# Teaching a Nanobody to Hold a HAD-Domain Surface

Target, a HAD domain-containing protein from Xanthocytophaga (perhaps one domain of a longer chain): MINKPENTSVRPWHILLDIDGVFITTPIWKPDMLHEDGYSDFCQDCVQNFNELVQQIDARIIVTSSRRYTKTKEELALIFQNRGIFTPIGALLPIYENVNNRKEELTLFILQNMYEKYLIIDDDLSLHELEPAIKQNCIITTYSKGFNKEALVAAQLLISG

Binder, the starting nanobody: QVQLQESGGGLVQAGGSLRLSCAASGRTLGIYSRGWFRQAPGKEREFVAAVRWHSGNTYYADSVKGRFTISRDNAKNTVFLQMNSLKPEDTAVYYCAGRDYSLLSTNPDESFYWGKGTQVTVSS

This is the structural model for those sequences.
Amino acid sequence: MINKPENTSVRPWHILLDIDGVFITTPIWKPDMLHEDGYSDFCQDCVQNFNELVQQIDARIIVTSSRRYTKTKEELALIFQNRGIFTPIGALLPIYENVNNRKEELTLFILQNMYEKYLIIDDDLSLHELEPAIKQNCIITTYSKGFNKEALVAAQLLISG
Amino acid sequence: QVQLQESGGGLVQAGGSLRLSCAASGRTLGIYSRGWFRQAPGKEREFVAAVRWHSGNTYYADSVKGRFTISRDNAKNTVFLQMNSLKPEDTAVYYCAGRDYSLLSTNPDESFYWGKGTQVTVSS
């Protein structure tokens, strides 16, 4: 690792980011549209909205998507870059043994990491059951709409407060 | 290799109920959603219900909302379809299906794992 000076009064935003229901809005009973690199394509309006959000902050992505089960961080970074997302991926959500729902995964991860600044972008309905202190940092999308303008506005308000 | 095995089909009178099961075996980690399609004779296969495997979020075709309930048991690697208030138009072969991130195709026959199907017949 390259030595860094004390540098870091900087505390980035950590964006816990799903893919399906955020960038992919194809109904789950239909095959995905494919990008030219052979992987699932993203809704470009959703990508544009996400890029507008991250222009306002110093951000690192934590990928929470189940697609992390079959892709490395480096592979996901390339997939994102090919679709116009250049925000660095800092981590993948760990795979927790005997944890079978997103609410519990996120609770464990947040408690273990105690980030000062984070938000969660996900369509998972279990997030409505999160503890209020965590839930206040969630942008819960509608699967068919993804990270649309409404979600962008909600996220912008969150990072301003 | 992934295999999907349906059970629970049969003959039932209109207004009755059936519960279908679909057990998955093999390398299933990447299967992020599972569900049910059905096909009546001479008709195209149509979506019935699906569940996102990890989150538990459920989705239903309009024709079955309020009557059918999809559920899962992650530990048994099994998805269920509880079918209530059955009507003759629900008569079809019901197929269990699973979406896997490794099956990247625009052809549904190549982008899903499919079970062999179980017959549901609803008599008037």
């Amino acid at each position: 690792m390259i030595n860094k000076p004390e540098n870091t009064s900087v505390r980035p935003w950590h964006i816990l980011l799903d893919i399906d229901g955020v960038f992919i809005t194809t109904p789950i009973w239909k095959p995905d549209m494919l990008h030219e690199d052979g992987y699932s394509d993203f809704c470009q309006d959703c990508v544009q909205n996400f890029n507008e959000l991250v222009q306002q902050i110093d951000a690192r992505i934590i990928v929470t998507s189940s697609r992390r089960y079959t892709k490395t961080k480096e592979e996901l970074a390339l997939i994102f870059q090919n679709r116009g997302i250049f925000t660095p991926i800092g981590a993948l959500l760990p795979i927790y043994e005997n944890v079978n729902n997103r609410k519990e995964e996120l609770t464990l991860f947040i408690l273990q990491n105690m980030y000062e600044k984070y938000l969660i972008i996900d369509d998972d309905l279990s997030l409505h059951e999160l503890e209020p202190a965590i839930k206040q940092n969630c942008i819960i999308t509608t699967y068919s709409k993804g990270f649309n303008k409404e979600a962008l506005v909600a996220a912008q308000l969150l990072i301003s407060g | 290799q992934v295999q999907l095995q349906e059970s629970g089909g049969g003959l039932v009178q209109a207004g009755g109920s059936l519960r279908l099961s679909c057990a998955a075996s093999g390398r299933t980690l990447g299967i992020y959603s599972r569900g049910w399609f059905r096909q009546a004779p001479g008709k195209e296969r149509e979506f019935v219900a699906a569940v996102r495997w990890h989150s538990g979020n459920t989705y239903y075709a309009d024709s079955v909302k309020g009557r059918f309930t999809i559920s899962r048991d992650n530990a048994k690697n099994t998805v269920f379809l509880q079918m209530n208030s059955l009507k003759p138009e629900d008569t079809a072969v019901y197929y269990c299906a699973g979406r896997d991130y490794s099956l990247l195709s625009t052809n549904p026959d190549e982008s899903f794992y499919w079970g062999k199907g179980t017959q549901v017949t609803v008599s008037s």

Every structure and every binding outcome here is computed; nothing has been measured. Residues are numbered sequentially along each chain, so the nanobody numbers don't follow an antibody scheme.

Let's look at the site. Its centre is a target loop running from Ile28 to Leu34, with greasy residues, Lys30 and the acidic Asp32. On one side lies a helix carrying Ser66, Arg67 and Tyr69. On the other are Asn100, Arg102 and Glu105, with Asp123 and Asp124 nearby. In the starting model, the nanobody covers this surface with CDR2, CDR3 and two framework phenylalanines, Phe37 and Phe47, which rest against Trp29.

Each mutant below is built on the incumbent, the best design so far, and judged against it.

## CDR2 and CDR3 at the acidic residues

We begin in CDR3 with Arg99Ile. The predicted effect of this mutation on binding, judged against the incumbent, is a large reduction. In the starting design, Arg99 forms a salt bridge with the target's Asp32, hydrogen-bonds to the backbone of Ile28 and Lys30, and lies against Pro31. Isoleucine has no charge or polar group to replace any of that, which probably explains much of the loss. The mutant's modelled pose is too uncertain to show what Ile99 does instead. Arg99 stays.

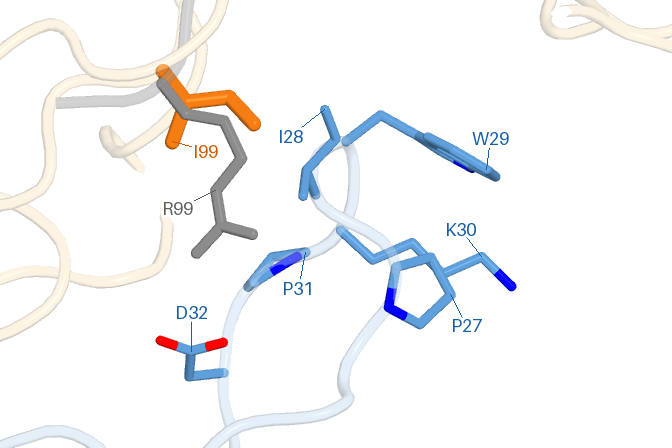
Arg99Ile in close-up, with the old side chain in gray, the new one in orange and the target's Pro27, Ile28, Trp29, Lys30, Pro31 and Asp32 in blue. Dashes in these pictures mark polar contacts in a single prediction; the discussion ignores those that don't recur across predictions.

Next, in CDR2, comes Ser55Gly. This mutant's engagement with the target likely intensifies, and it becomes the incumbent. That is curious on paper. Ser55 hydrogen-bonds to the target's Asp124 and sits against it, while Gly55, with no side chain, makes only slight contact with Asp124, Leu125 and Ser126. The neighbouring His54 also loses its hydrogen bond to Glu105. The contacts therefore don't explain the gain; they suggest only that the serine's hydrogen bond is dispensable.

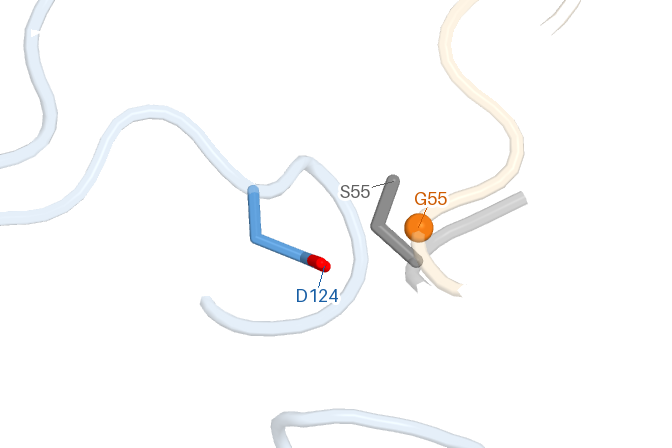
Ser55Gly in close-up, with the target's Asp124.

Now Arg99Lys, in CDR3. This mutation is predicted to enhance affinity for the target, and it is carried forward. In the incumbent, Arg99 pairs with Asp32, hydrogen-bonds to the backbone of Lys30 and touches Pro31, but it also lies close to the target's Arg67, a like charge. Lys99 keeps the salt bridge and the hydrogen bond, and it packs on Ile28. The binder's Ser33 gains a hydrogen bond to the Ile28 backbone as well. A plausible reading is that lysine preserves the attraction to Asp32 while easing the repulsion from Arg67.

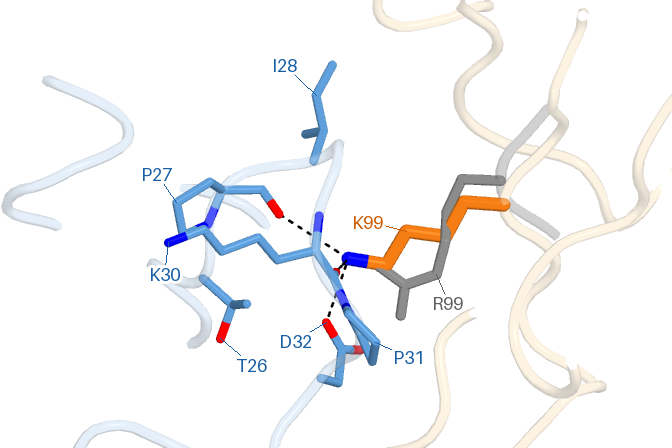
Arg99Lys in close-up, with the target's Thr26, Pro27, Ile28, Lys30, Pro31 and Asp32.

## The later part of CDR3, beside Pro31 and Leu34

Further along CDR3 we meet Ser111Leu. With this mutation, the binder may well bind the target just as before, so the incumbent stands. Ser111 rests on the target's Pro31; Leu111 only grazes Leu34. Around it, contacts are traded. The backbone of Tyr101 hydrogen-bonds to Tyr39, and Ser102 packs on Thr70 while its backbone bonds to Lys71. Against that, Phe37 lets go of Trp29 and Leu104 lets go of Leu34. These gains and losses may roughly cancel.

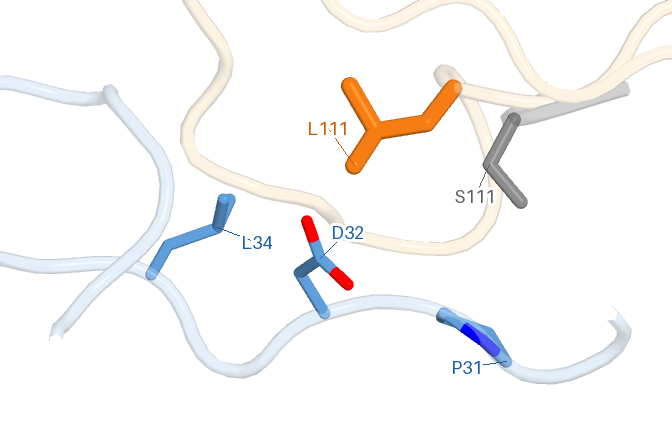
Ser111Leu in close-up, with the target's Pro31, Asp32 and Leu34.

At the same position, take Ser111Glu. Its predicted effect on binding, judged against the incumbent, is a reduction, and it is set aside. Glu111 replaces the packing on Pro31 with a hydrogen bond to the backbone of Asp32, but that brings its negative charge near the acidic side chain of Asp32. Repulsion there is a likely cost. Asn57 gains a hydrogen bond to the Leu125 backbone, yet Ser33, Tyr59 and Tyr101 each lose a contact, with Ile28, Trp29 and Ser66 respectively.

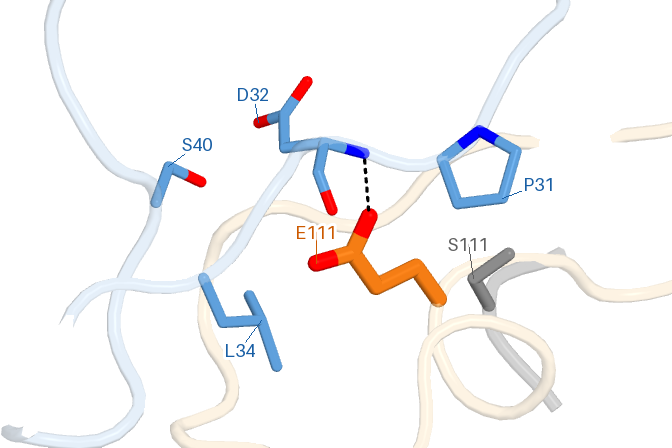
Ser111Glu in close-up, with the target's Pro31, Asp32, Leu34 and Ser40.

A triple mutant follows: Asn57Gln + Ser105Tyr + Ser111Trp. Its engagement with the target likely fades, and by a wide margin, so the incumbent stays. Before the change, Asn57 in CDR2 packs on the target's Leu125, Ser105 sits lightly near Pro31, Asp32 and Leu34, and Ser111 rests on Pro31. The model gives no reliable placement for the new side chains. All three are larger than those they replace, and crowding is possible, but we can't say which one does the harm.

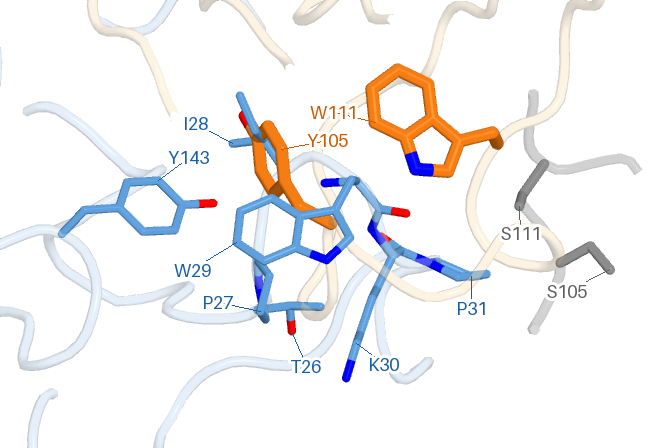
Ser105Tyr + Ser111Trp, laid onto the earlier design's pose, with the target's Thr26, Pro27, Ile28, Trp29, Lys30, Pro31 and Tyr143.

Then Leu104Ser, also in CDR3. This mutation is predicted to reduce affinity for the target, and it goes no further. Leu104 lies against the target's Leu34 and Tyr39, while Ser104 makes only a faint contact with Gly38. Ser33 also loses its hydrogen bond to the Ile28 backbone. A small polar side chain probably makes a poor substitute for leucine against these largely nonpolar neighbours.

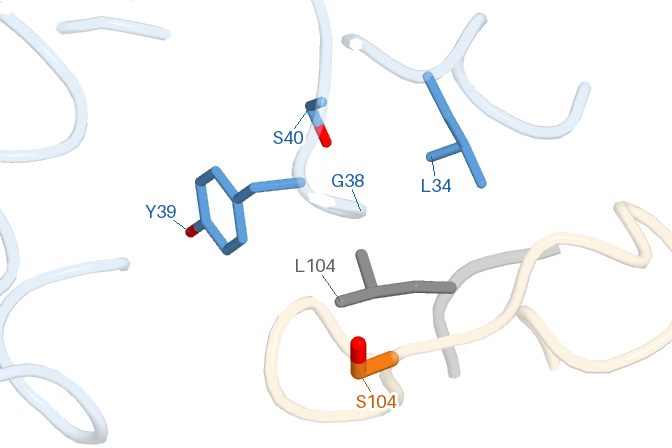
Leu104Ser in close-up, with the target's Leu34, Gly38, Tyr39 and Ser40.

## CDR2 and the Ile28–Trp29 patch

Here is another triple: His54Arg + Asn57Asp + Pro108Leu. With these mutations, the binder may well bind the target more avidly, and all three enter the incumbent. In CDR2, His54 only packs on the target's Tyr69, whereas Arg54 hydrogen-bonds to Tyr69, packs on Asn100 and forms a salt bridge with Glu105, despite lying near the like-charged Arg102. Asp57 gives up Asn57's packing on Leu125 and sits near the like-charged Asp123. In CDR3, Leu108 keeps proline's contact with Pro31. Elsewhere, Arg52 loses its salt bridge with Asp18, and Phe112 its contact with Pro31. The new Arg54–Glu105 pairing is an attractive explanation, but the three changes were never separated.

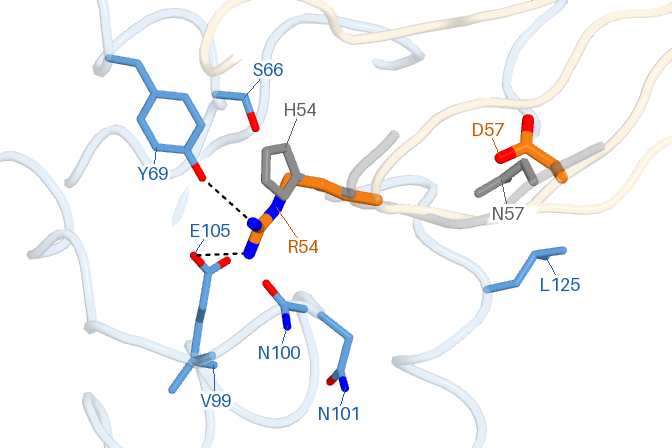
His54Arg + Asn57Asp in close-up, with the target's Ser66, Tyr69, Val99, Asn100, Asn101, Glu105 and Leu125.

Near the end of CDR3 sits Phe112Val. The predicted effect of this mutation, judged against the incumbent, is a large reduction, so phenylalanine remains. Phe112 packs on the target's Trp29 and Lys30, and Val112 holds no steady contact at all. Arg54 also loses its packing on Asn100, and Ser111 its packing on Pro31. Valine is smaller and has no aromatic ring, so it likely can't cover the surface that phenylalanine does.

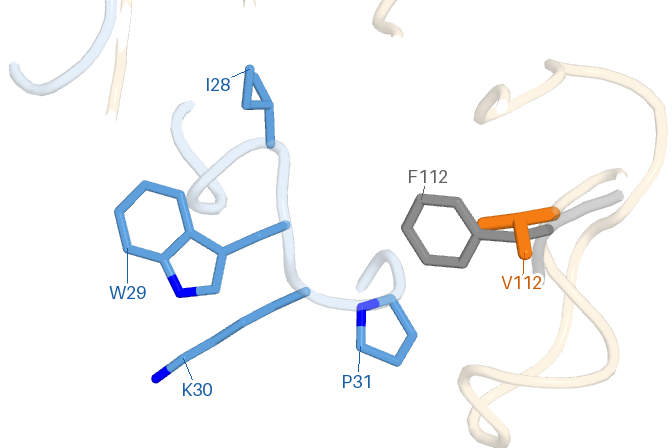
Phe112Val in close-up, with the target's Ile28, Trp29, Lys30 and Pro31.

In CDR1, consider Ser33Ala. This mutant's engagement with the target likely remains steady, and the incumbent is unchanged. Both serine and alanine pack on the target's Ile28. Ser105 gains a backbone-to-backbone hydrogen bond with Asp32, while Phe112 loses its contact with Lys30. The serine hydroxyl appears to add little here.

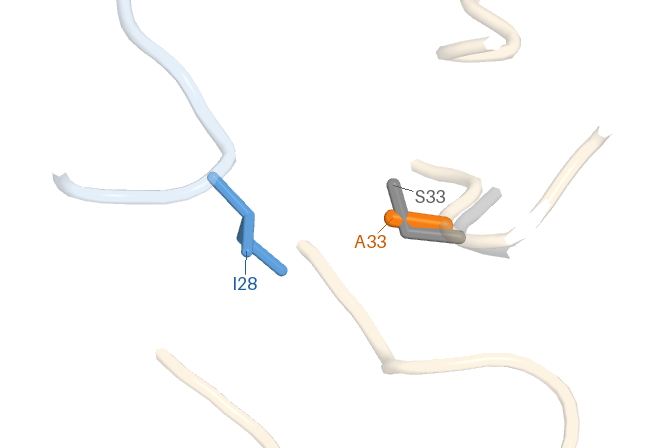
Ser33Ala in close-up, with the target's Ile28.

Back in the CDR2 region, we have Tyr59Trp. This mutation is predicted to reduce affinity for the target, and tyrosine is kept. Yet Trp59 retains the packing on the target's Ile28 and Trp29 and adds Tyr143, and Ser105 gains a backbone hydrogen bond with Asp32. The listed contacts don't account for the loss. Tryptophan's extra bulk may carry a cost that they miss.

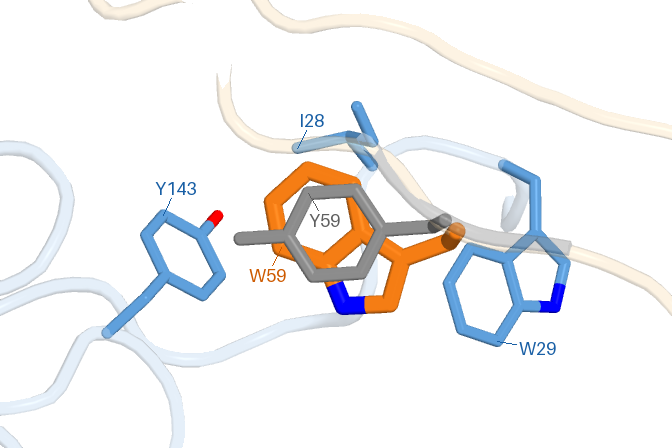
Tyr59Trp in close-up, with the target's Ile28, Trp29 and Tyr143.

## From the Ser66–Tyr69 helix to the Leu34 loop

The next mutant spans both loops: Ala50Pro + Tyr101Leu + Leu108Tyr. With these mutations, the binder may well bind the target far less avidly, and none is kept. The contacts look healthy. Pro50 keeps Ile28 and adds Trp29, Leu101 still packs on Ser66 and Arg67, and Tyr108 keeps Pro31 and adds Lys30. Even Tyr32 and Phe112 pick up new packing. So the contact picture doesn't explain the drop, and the blame can't be assigned to any one change.

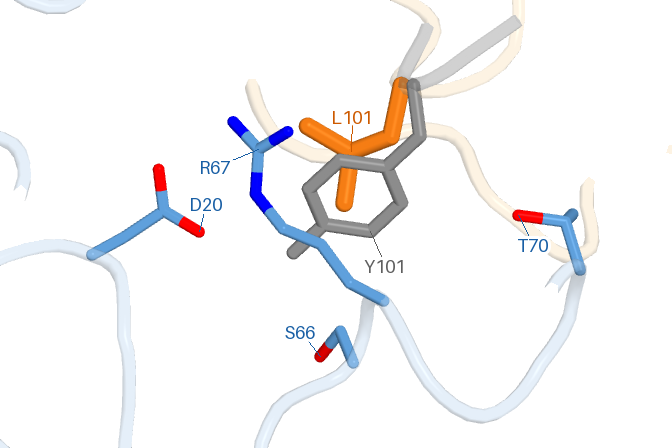
Tyr101Leu in close-up, with the target's Asp20, Ser66, Arg67 and Thr70.

At position 111 again, the mutation is Ser111Pro. Its predicted effect on binding, judged against the incumbent, is a reduction, so serine stays. Pro111 still packs on the target's Pro31, and Phe112 now touches Pro31 too. Asp57 is no longer close to the like-charged Asp123. However, Thr106 loses Leu34 and Leu108 loses Pro31. Proline's rigidity may disturb its CDR3 neighbours, though that is only a tentative reading.

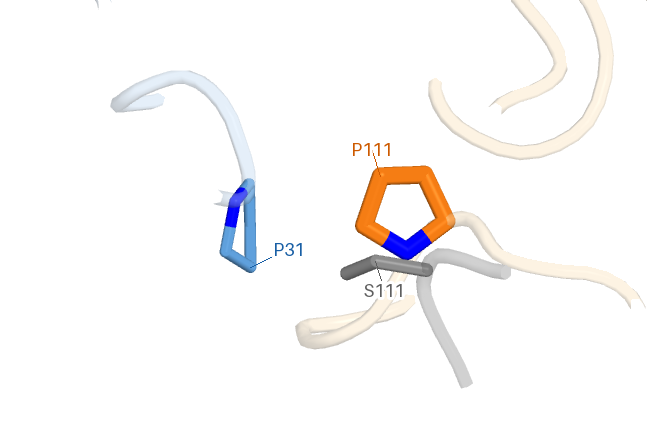
Ser111Pro in close-up, with the target's Pro31.

Now Leu29Tyr + Ser105Tyr + Asn107Leu, one mutation in CDR1 and two in CDR3. This mutant's engagement with the target likely fades, and the incumbent holds. Leu29 packs on the target's Tyr69, but Tyr29 only brushes Tyr69 and Thr70. Positions 105 and 107 keep the same slight contacts as before, so the larger side chains win nothing visible there. Arg54 also loses Asn100, and Leu108 loses Pro31. The weaker packing at position 29 may contribute, but the three mutations can't be told apart.

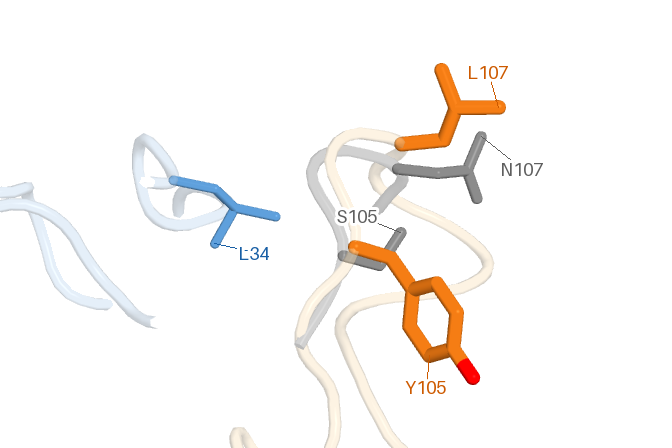
Ser105Tyr + Asn107Leu in close-up, with the target's Leu34.

On the helix side of CDR3, look at Tyr101Phe. This mutation is predicted to be neutral with respect to affinity for the target, and the incumbent keeps its tyrosine. Both side chains pack on the target's Ser66 and Arg67. Losing only the hydroxyl changes little, so the aromatic ring probably does most of the work here.

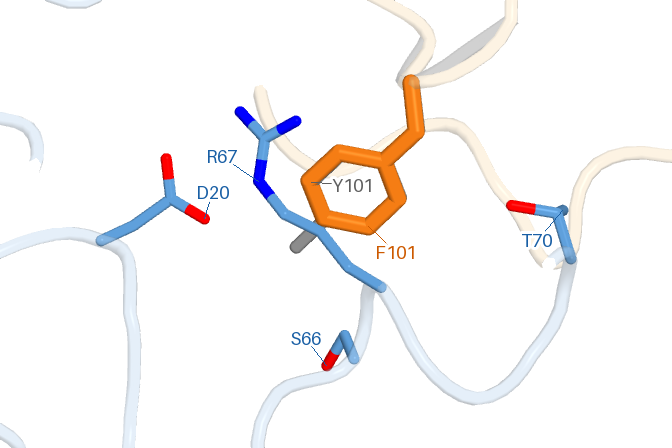
Tyr101Phe in close-up, with the target's Asp20, Ser66, Arg67 and Thr70.

Finally, Leu104Thr in CDR3. With this mutation, the binder may well bind the target less avidly, so leucine stays. Thr104 still packs on the target's Tyr39 but loses Leu34. Like serine at this position, threonine is smaller and more polar than leucine, and probably fills the nonpolar surroundings less well.

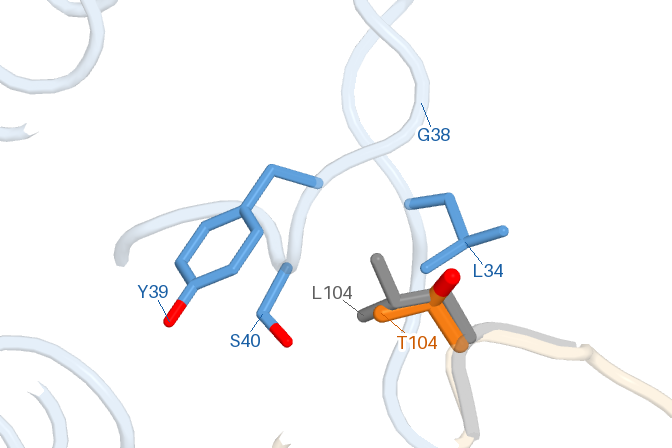
Leu104Thr in close-up, with the target's Leu34, Gly38, Tyr39 and Ser40.

The overall best is therefore the incumbent carrying His54Arg + Ser55Gly + Asn57Asp + Arg99Lys + Pro108Leu. It is predicted to bind far better than the starting nanobody.

Final design: QVQLQESGGGLVQAGGSLRLSCAASGRTLGIYSRGWFRQAPGKEREFVAAVRWRGGDTYYADSVKGRFTISRDNAKNTVFLQMNSLKPEDTAVYYCAGKDYSLLSTNLDESFYWGKGTQVTVSS

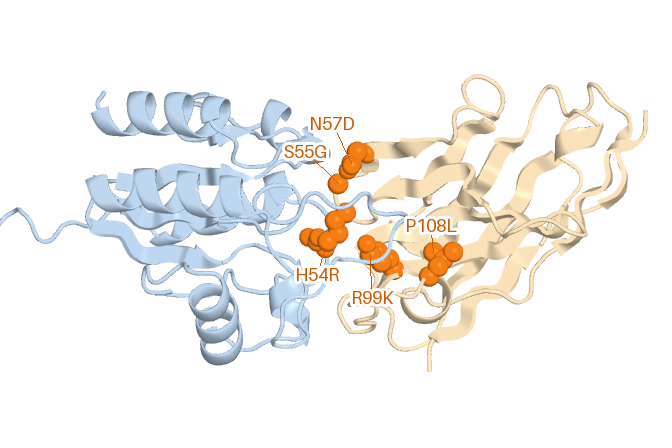
The whole final complex, with the target in pale blue, the binder in pale orange and the side chains that differ from the start as orange spheres.

## What this target wants from a binder

The predictions favor a positive charge at binder position 99, facing the target's Asp32. Lysine ranks above arginine, and uncharged isoleucine does badly. They also favor a large aromatic at 112 against Trp29 and Lys30, and leucine at 104 beside Leu34 and Tyr39, where serine and threonine both lose ground.

At 101, tyrosine and phenylalanine serve equally well; leucine was tried only in a failing combination, so its own effect is unknown. At 59, tyrosine is preferred to tryptophan. At 33, serine and alanine are interchangeable.

In CDR2, glycine at 55 is favored, though its contacts don't say why. Arginine at 54 looks promising because it can pair with Glu105, but it arrived together with Asp57 and Leu108, so its share of the gain is unproven.

Position 111 calls for restraint: serine or leucine is tolerated, while glutamate, near Asp32, and proline are both disfavored. Bulky aromatics at 105 and 111 appear only in combinations that lose, which is a reason for caution rather than a verdict. The broader lesson is that added contacts alone don't predict a better binder here; charge, size and fit with the neighbouring residues need weighing together.